Student: A tyrosine sits on a helix beside a strand in this target, an HMA domain-containing protein from Sulfolobaceae. How does a nanobody fit around it?

The target is: MQEISFKVSGIYCENCVRKVYKALSTLKGVTDIQIIPNFNEEYAEVRLKCERKIPKEEIEDVISEVSQETPYHEYKVIWVKRRLLFS

The starting nanobody is: QVQLVESGGGLVQAGGSLRLSCAASGSIYVLPYMGWYRQAPGKQRELVAAIDLLGSTDYADSVKGRFTISRGNAKNTVYLQMNSLSVEDTAVYYCAARSTGNLDETLRDVKYDYWGQGTQVTVSS

Computed backbone of the complex, before any changes:
Amino acid sequence: MQEISFKVSGIYCENCVRKVYKALSTLKGVTDIQIIPNFNEEYAEVRLKCERKIPKEEIEDVISEVSQETPYHEYKVIWVKRRLLFS
Amino acid sequence: QVQLVESGGGLVQAGGSLRLSCAASGSIYVLPYMGWYRQAPGKQRELVAAIDLLGSTDYADSVKGRFTISRGNAKNTVYLQMNSLSVEDTAVYYCAARSTGNLDETLRDVKYDYWGQGTQVTVSS
């Protein structure tokens, strides 16, 4: 079981969270998705549990795709060095 | 820790309506699955309605067409609108939530890890 954590920028409402959650659910092997939104700072912290090591590019691709499909929204993955609220 | 708090229960005459509310407190996570269960005296707890984060729903056959589950605007809030109530709907109603998962599960098969204390609904004839 692998875990990976990151932020997604551009998250300022519940609809943003729903779209990102759906996009992440399409990643093969993901068993658990946890999202902590921070609407005031316009980002969300994400933790995935997965049966495989997911390449970072694959995560970036699904977020970019949902960003392109969502008018007036720009979602980007932010890879962080610091511990997120999950840790 | 997630704490689920139900409200809106009470006494109502047959044919009447009630709206139950459930809100999660203490949770910083978005909850992907929430639902309502009920338990009448001497019976096993049974699913009434379930909803996922995307708004997909499922209902017990006995309440379909009469009850509606919906998500609220506030994070991790759900409602159960109960119309055309009958004596057979008398039970303690429990809110339930699952703290994690993905959105590929069949709603009837979701296993819940948090439960509210319940709210009594009593339908008089």
């Amino acid at each position: 079981m692998q875990e990976i954590s990151f932020k997604v920028s551009g998250i300022y409402c519940e609809n943003c969270v729903r779209k990102v959650y759906k996009a992440l659910s399409t990643l093969k092997g993901v068993t658990d998705i946890q999202i902590i939104p921070n609407f005031n700072e316009e980002y969300a912290e994400v933790r995935l549990k997965c049966e495989r090591k997911i390449p970072k590019e694959e995560i970036e691709d699904v977020i970019s795709e949902v960003s392109q499909e969502t008018p007036y929204h720009e979602y980007k993955v932010i890879w962080v060095k610091r511990r997120l609220l999950f840790s | 820790q997630v704490q689920l708090v139900e409200s809106g229960g009470g006494l109502v005459q047959a044919g009447g309506s009630l709206r139950l509310s459930c809100a999660a407190s203490g949770s910083i996570y978005v909850l992907p699955y929430m639902g309502w269960y009920r338990q009448a005296p001497g019976k096993q707890r049974e699913l009434v309605a379930a909803i996922d984060l995307l708004g997909s729903t499922d209902y017990a056959d006995s309440v379909k067409g009469r009850f509606t589950i919906s998500r609220g605007n506030a994070k991790n809030t759900v409602y159960l609108q109960m119309n055309s109530l009958s004596v057979e709907d008398t039970a303690v109603y429990y809110c339930a939530a699952r703290s994690t998962g993905n959105l590929d599960e069949t709603l009837r098969d979701v296993k819940y890890d948090y439960w509210g204390q319940g709210t009594q609904v009593t339908v008089s004839s």

Tutor: Binder P32, L53 and L103 gather around that tyrosine, Y21, while CDR1 and CDR3 hydrogen-bond to the strand's backbone. Every structure and outcome here is computed; nothing is measured. Numbering is sequential along each chain, with no antibody scheme.

Student: With the start as our reference, what does P32M/L54Y/N102D do?

Tutor: Predicted affinity falls sharply. Binder P32 originally touches target Y21, L54 meets target R18 and K22, and N102 hydrogen-bonds to target V30's backbone. The variant has no reliable pose, and no single change can be blamed.

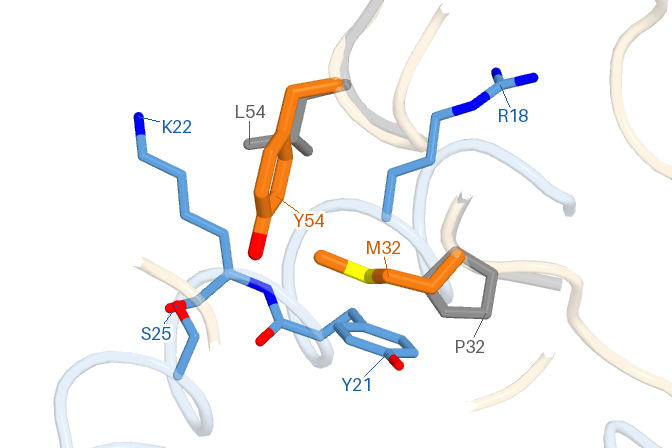
L54Y and P32M overlaid on the reference pose near target R18, Y21 and K22, with old side chains gray, new ones orange and target residues blue. Throughout, dashed lines are the polar contacts of just the one model drawn; the description keeps to bonds found in a majority of the models.

Student: And I28W/N102F?

Tutor: Computed binding goes down. Aromatic rings replace an isoleucine resting on target I36 and a hydrogen-bonding asparagine. They may be too bulky, but the resulting placement is uncertain.

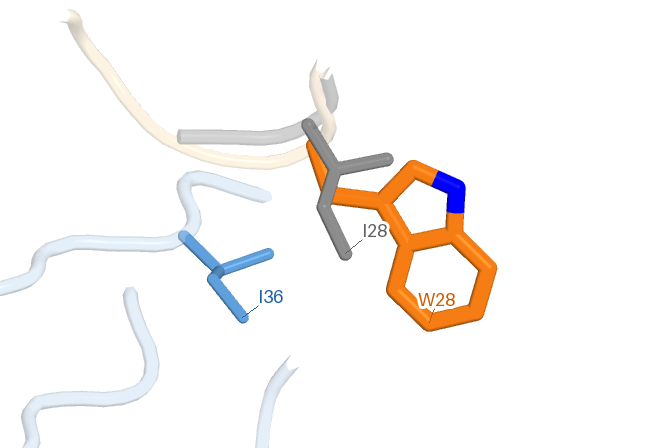
I28W beside target I36.

Student: What about I28T/V30I?

Tutor: It scores below the reference. Binder V30 lies against target V17 and P37 and pairs backbones with target I35. Without a dependable new pose, the contacts don't explain the loss.

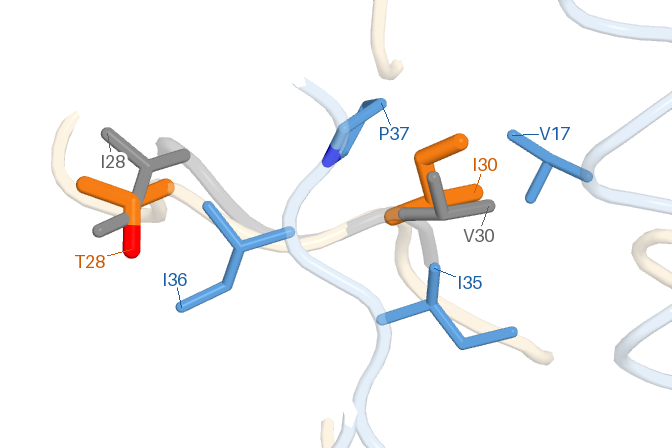
V30I and I28T near target V17, I35, I36 and P37.

Student: How does I28T/K111E fare?

Tutor: Predicted binding is much weaker, and the pose is unresolved. Threonine offers target I36 less hydrophobic surface, while binder K111 has no consistent contact to lose, so the cause is unclear.

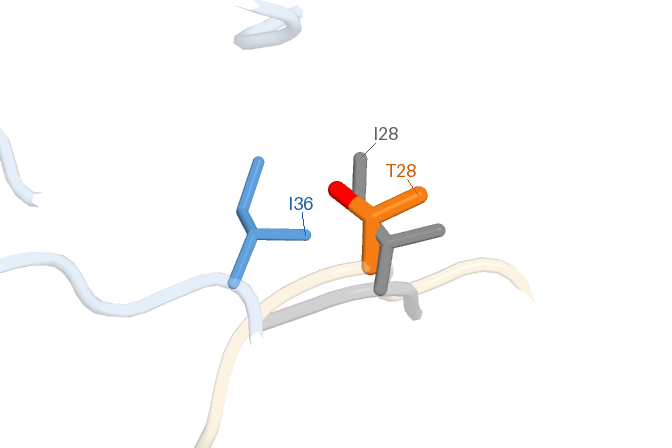
I28T next to target I36.

Student: What happens with S99N/G101V/N102S?

Tutor: It is predicted to impair binding severely. Binder S99 has no stable contact, but G101's backbone hydrogen-bonds to target Y21, D32 and I33. Branched valine might obstruct that close approach, though no trustworthy pose shows it.

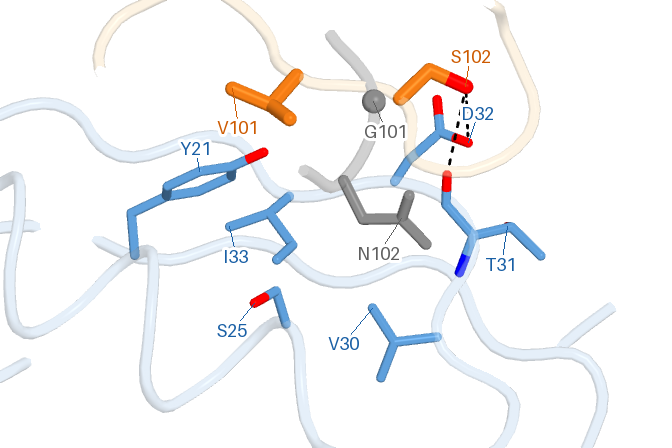
G101V and N102S near target Y21, V30, D32 and I33.

Student: And G101V/N102Q?

Tutor: Computed binding goes far down again, with no settled pose. Keeping binder S99 is no rescue, which points toward the glycine, the asparagine or both.

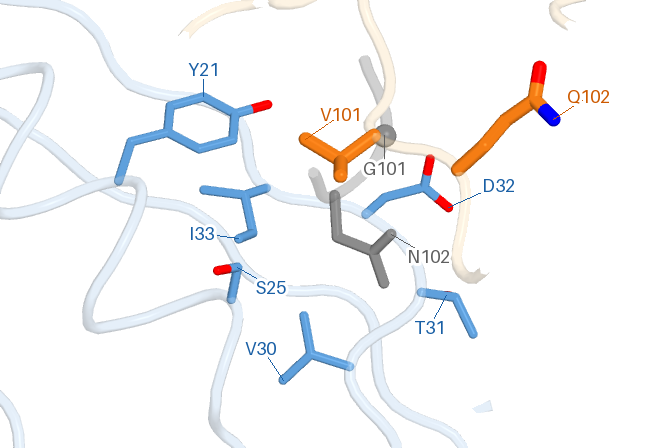
G101V and N102Q overlaid on the reference pose near target Y21, V30, D32 and I33.

Student: What does I28D/G101S do?

Tutor: Predicted affinity rises, making this the reference. Binder D28 still touches target I36. S101 loses glycine's bond to target Y21, but its small hydroxyl side chain bonds to target D32 and the I33 backbone. Either change could carry the gain.

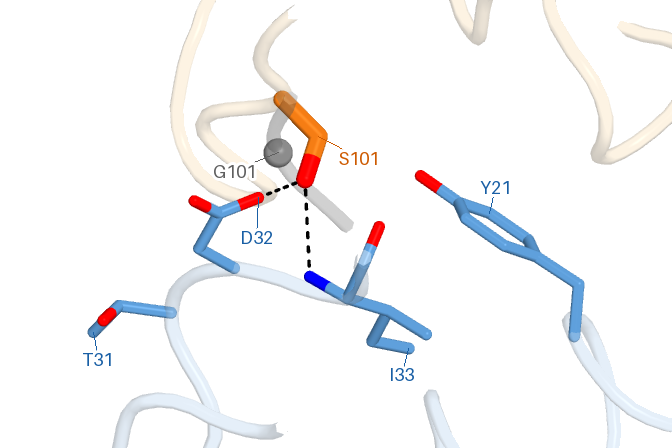
G101S among target Y21, T31, D32 and I33.

Student: From there, V30I/L103P?

Tutor: It scores far below the reference, where binder L103 contacts target Y21, S25, V30, T31 and I33 and shares a backbone hydrogen bond with T31. Proline lacks an amide hydrogen and might disrupt this particular arrangement, but the variant cannot be placed reliably.

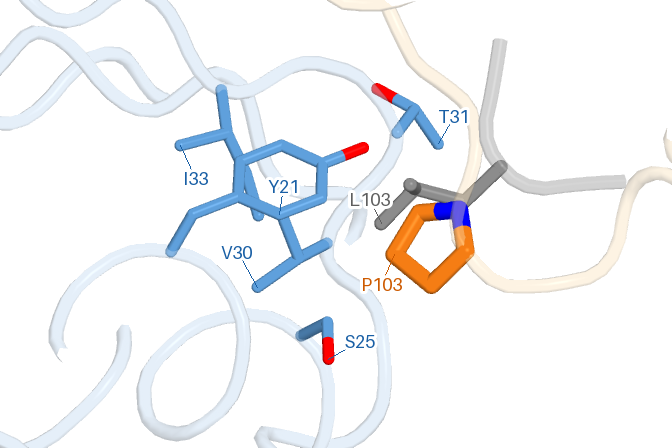
L103P near target Y21, S25, V30, T31 and I33.

Student: How about Y29D/L53I/L54S?

Tutor: Predicted binding is far weaker. In the reference, binder Y29 lies over target Q34 and I36, both leucines touch target Y21, and L54 also reaches target K22. Lost hydrophobic packing is plausible, though the new geometry is uncertain.

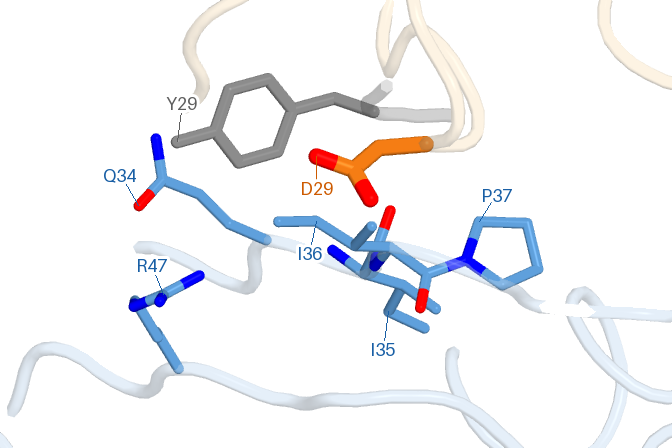
Y29D overlaid on the reference pose near target Q34 and I36.

Student: And V30F/S101R?

Tutor: Predicted affinity falls steeply, leaving no convincing pose. Both binder positions hydrogen-bond directly to the target strand, so much larger side chains may not fit.

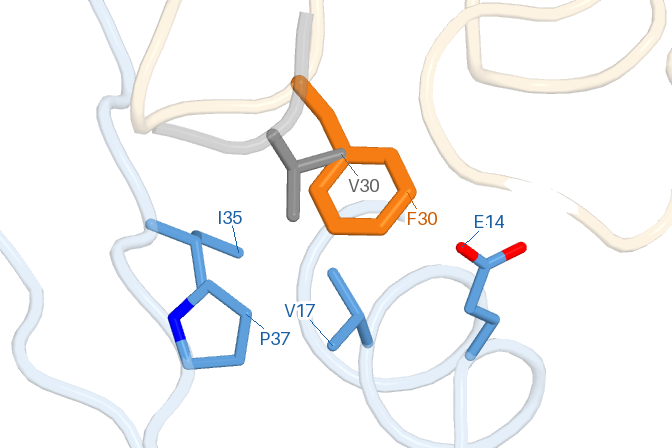
V30F near target E14, V17, I35 and P37.

Student: What comes of S101G/D104R?

Tutor: Computed binding goes up, and this becomes the reference. Binder G101 regains its bond to target Y21. Where D104 has no lasting contact, the longer R104 donates hydrogen bonds to the backbone of target S25 and L27. The pose shifts too: binder L54 gains target R18, while binder Y29 loses target I36 and binder V30 loses target V17. Neither change's contribution is isolated.

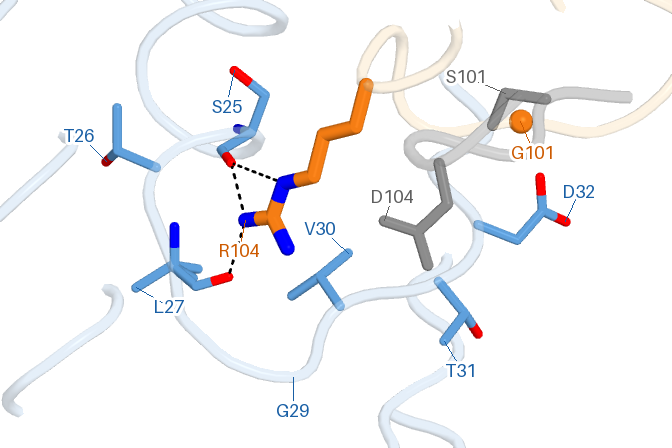
S101G and D104R near target S25, L27 and D32.

Student: What about P32W/R104L?

Tutor: It is predicted to impair binding greatly. Leucine cannot make arginine's side-chain hydrogen bonds, and tryptophan is much larger than binder P32, which only grazes target Y21. No clear pose separates these possibilities.

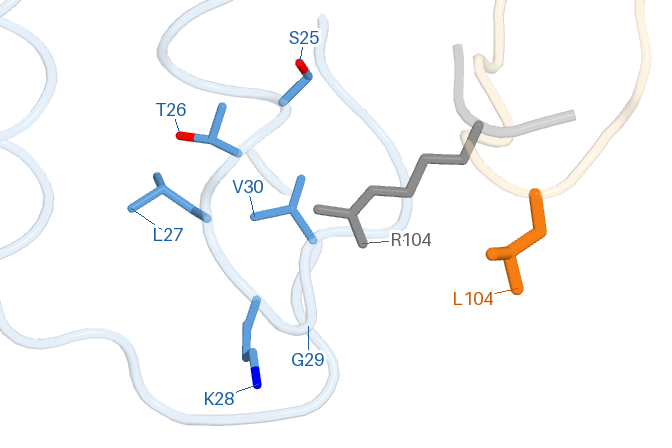
R104L overlaid on the reference pose near target S25 and L27.

Student: And G101A/N102I?

Tutor: Predicted binding is much weaker, with the placement in doubt. Binder N102 bonds to target V30's backbone and touches target T31 and I33. Isoleucine removes that polar side chain, while alanine may restrict the loop at binder G101.

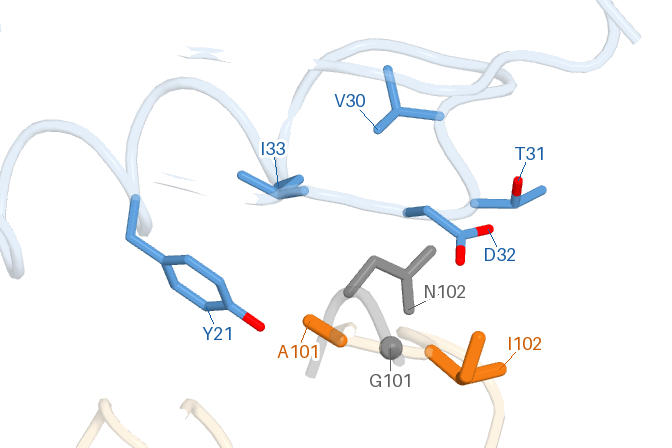
G101A and N102I near target Y21, V30, T31 and I33.

Student: How does D28T/V30I/L103P turn out?

Tutor: Predicted affinity rises greatly, giving a new reference. Binder T28 gives up a salt bridge to target R47 and only brushes the strand. Binder I30, one carbon larger, keeps its backbone bond and target P37 contact and adds packing against target V17 and I35. Binder P103 trades target Y21 for S25, V30 and I33. As the pose shifts, binder Y29 gains target I36 and F86, although G101 loses its bonds to target Y21 and D32.

V30I and L103P together score far below an earlier reference, so their value seems to depend on the surrounding sequence and pose.

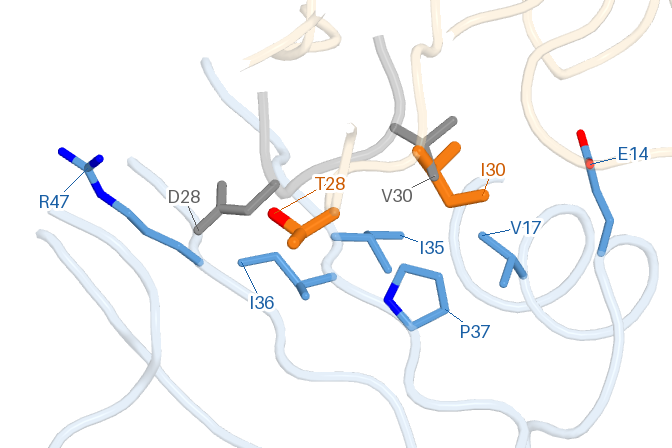
V30I and D28T near target V17, I35, P37 and R47.

Student: What does Y29R/R104E do?

Tutor: Computed binding goes down sharply, without a credible pose. Arginine may poorly suit target I36 and F86, binder Y29's hydrophobic partners. Binder R104 now only skims target G29, V30 and E51, but a glutamate there might be repelled by E51.

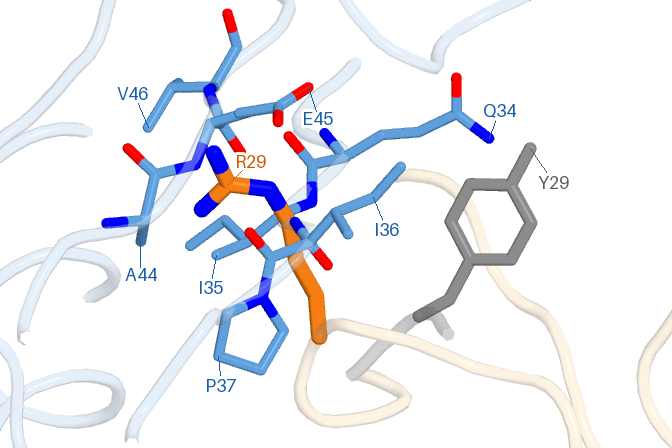
Y29R overlaid on the reference pose near target Q34, I36 and P37.

Student: And Y29F/P103Y?

Tutor: It scores far below the reference. Binder F29 touches target Q34 instead of I36 and F86, and Y103 holds none of proline's contacts, perhaps because it is too large. Hydrogen bonds from binder K75 to target E14 and binder S99 to target Q34 also disappear, though T100 gains one to target D32.

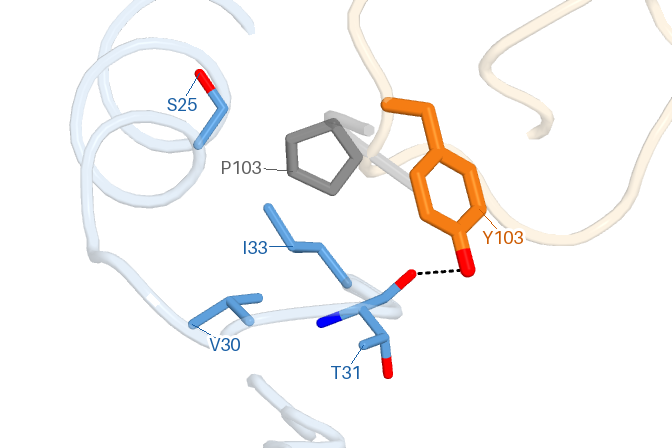
P103Y near target S25, V30, T31 and I33.

Student: Which design comes out best overall?

Tutor: The one carrying I28T/V30I/L103P/D104R relative to the start. Its predicted binding is far stronger, and its interface is confidently modelled.

Its sequence is: QVQLVESGGGLVQAGGSLRLSCAASGSTYILPYMGWYRQAPGKQRELVAAIDLLGSTDYADSVKGRFTISRGNAKNTVYLQMNSLSVEDTAVYYCAARSTGNPRETLRDVKYDYWGQGTQVTVSS

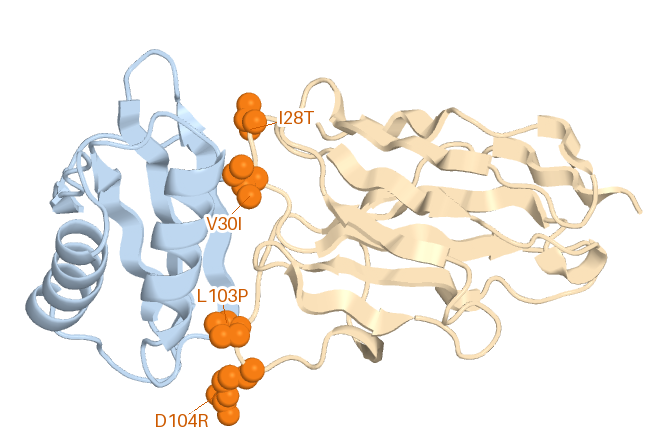
The final complex, with the target pale blue, the binder pale orange and side chains differing from the start as orange spheres.

Student: So what does this target want from a binder?

Tutor: The predictions favor backbone pairing with its strand, binder 30 to target I35 and binder 101 to target I33, flanked by hydrophobic packing. In the final pose, that means isoleucine at binder 30, tyrosine at 29 and compact proline at 103, with binder P32, L53 and L54 around target Y21.

They also favor glycine or serine at binder 101 and a hydrogen-bonding asparagine at 102. Polar support comes from binder S99 and T100 at target Q34, and a salt bridge from binder R71 to target E14.

They argue against bulky replacements at binder 30, 32, 101 and 103, charge at 29, and replacing N102. Every variant combines changes, so these preferences are inferences, best judged in combination.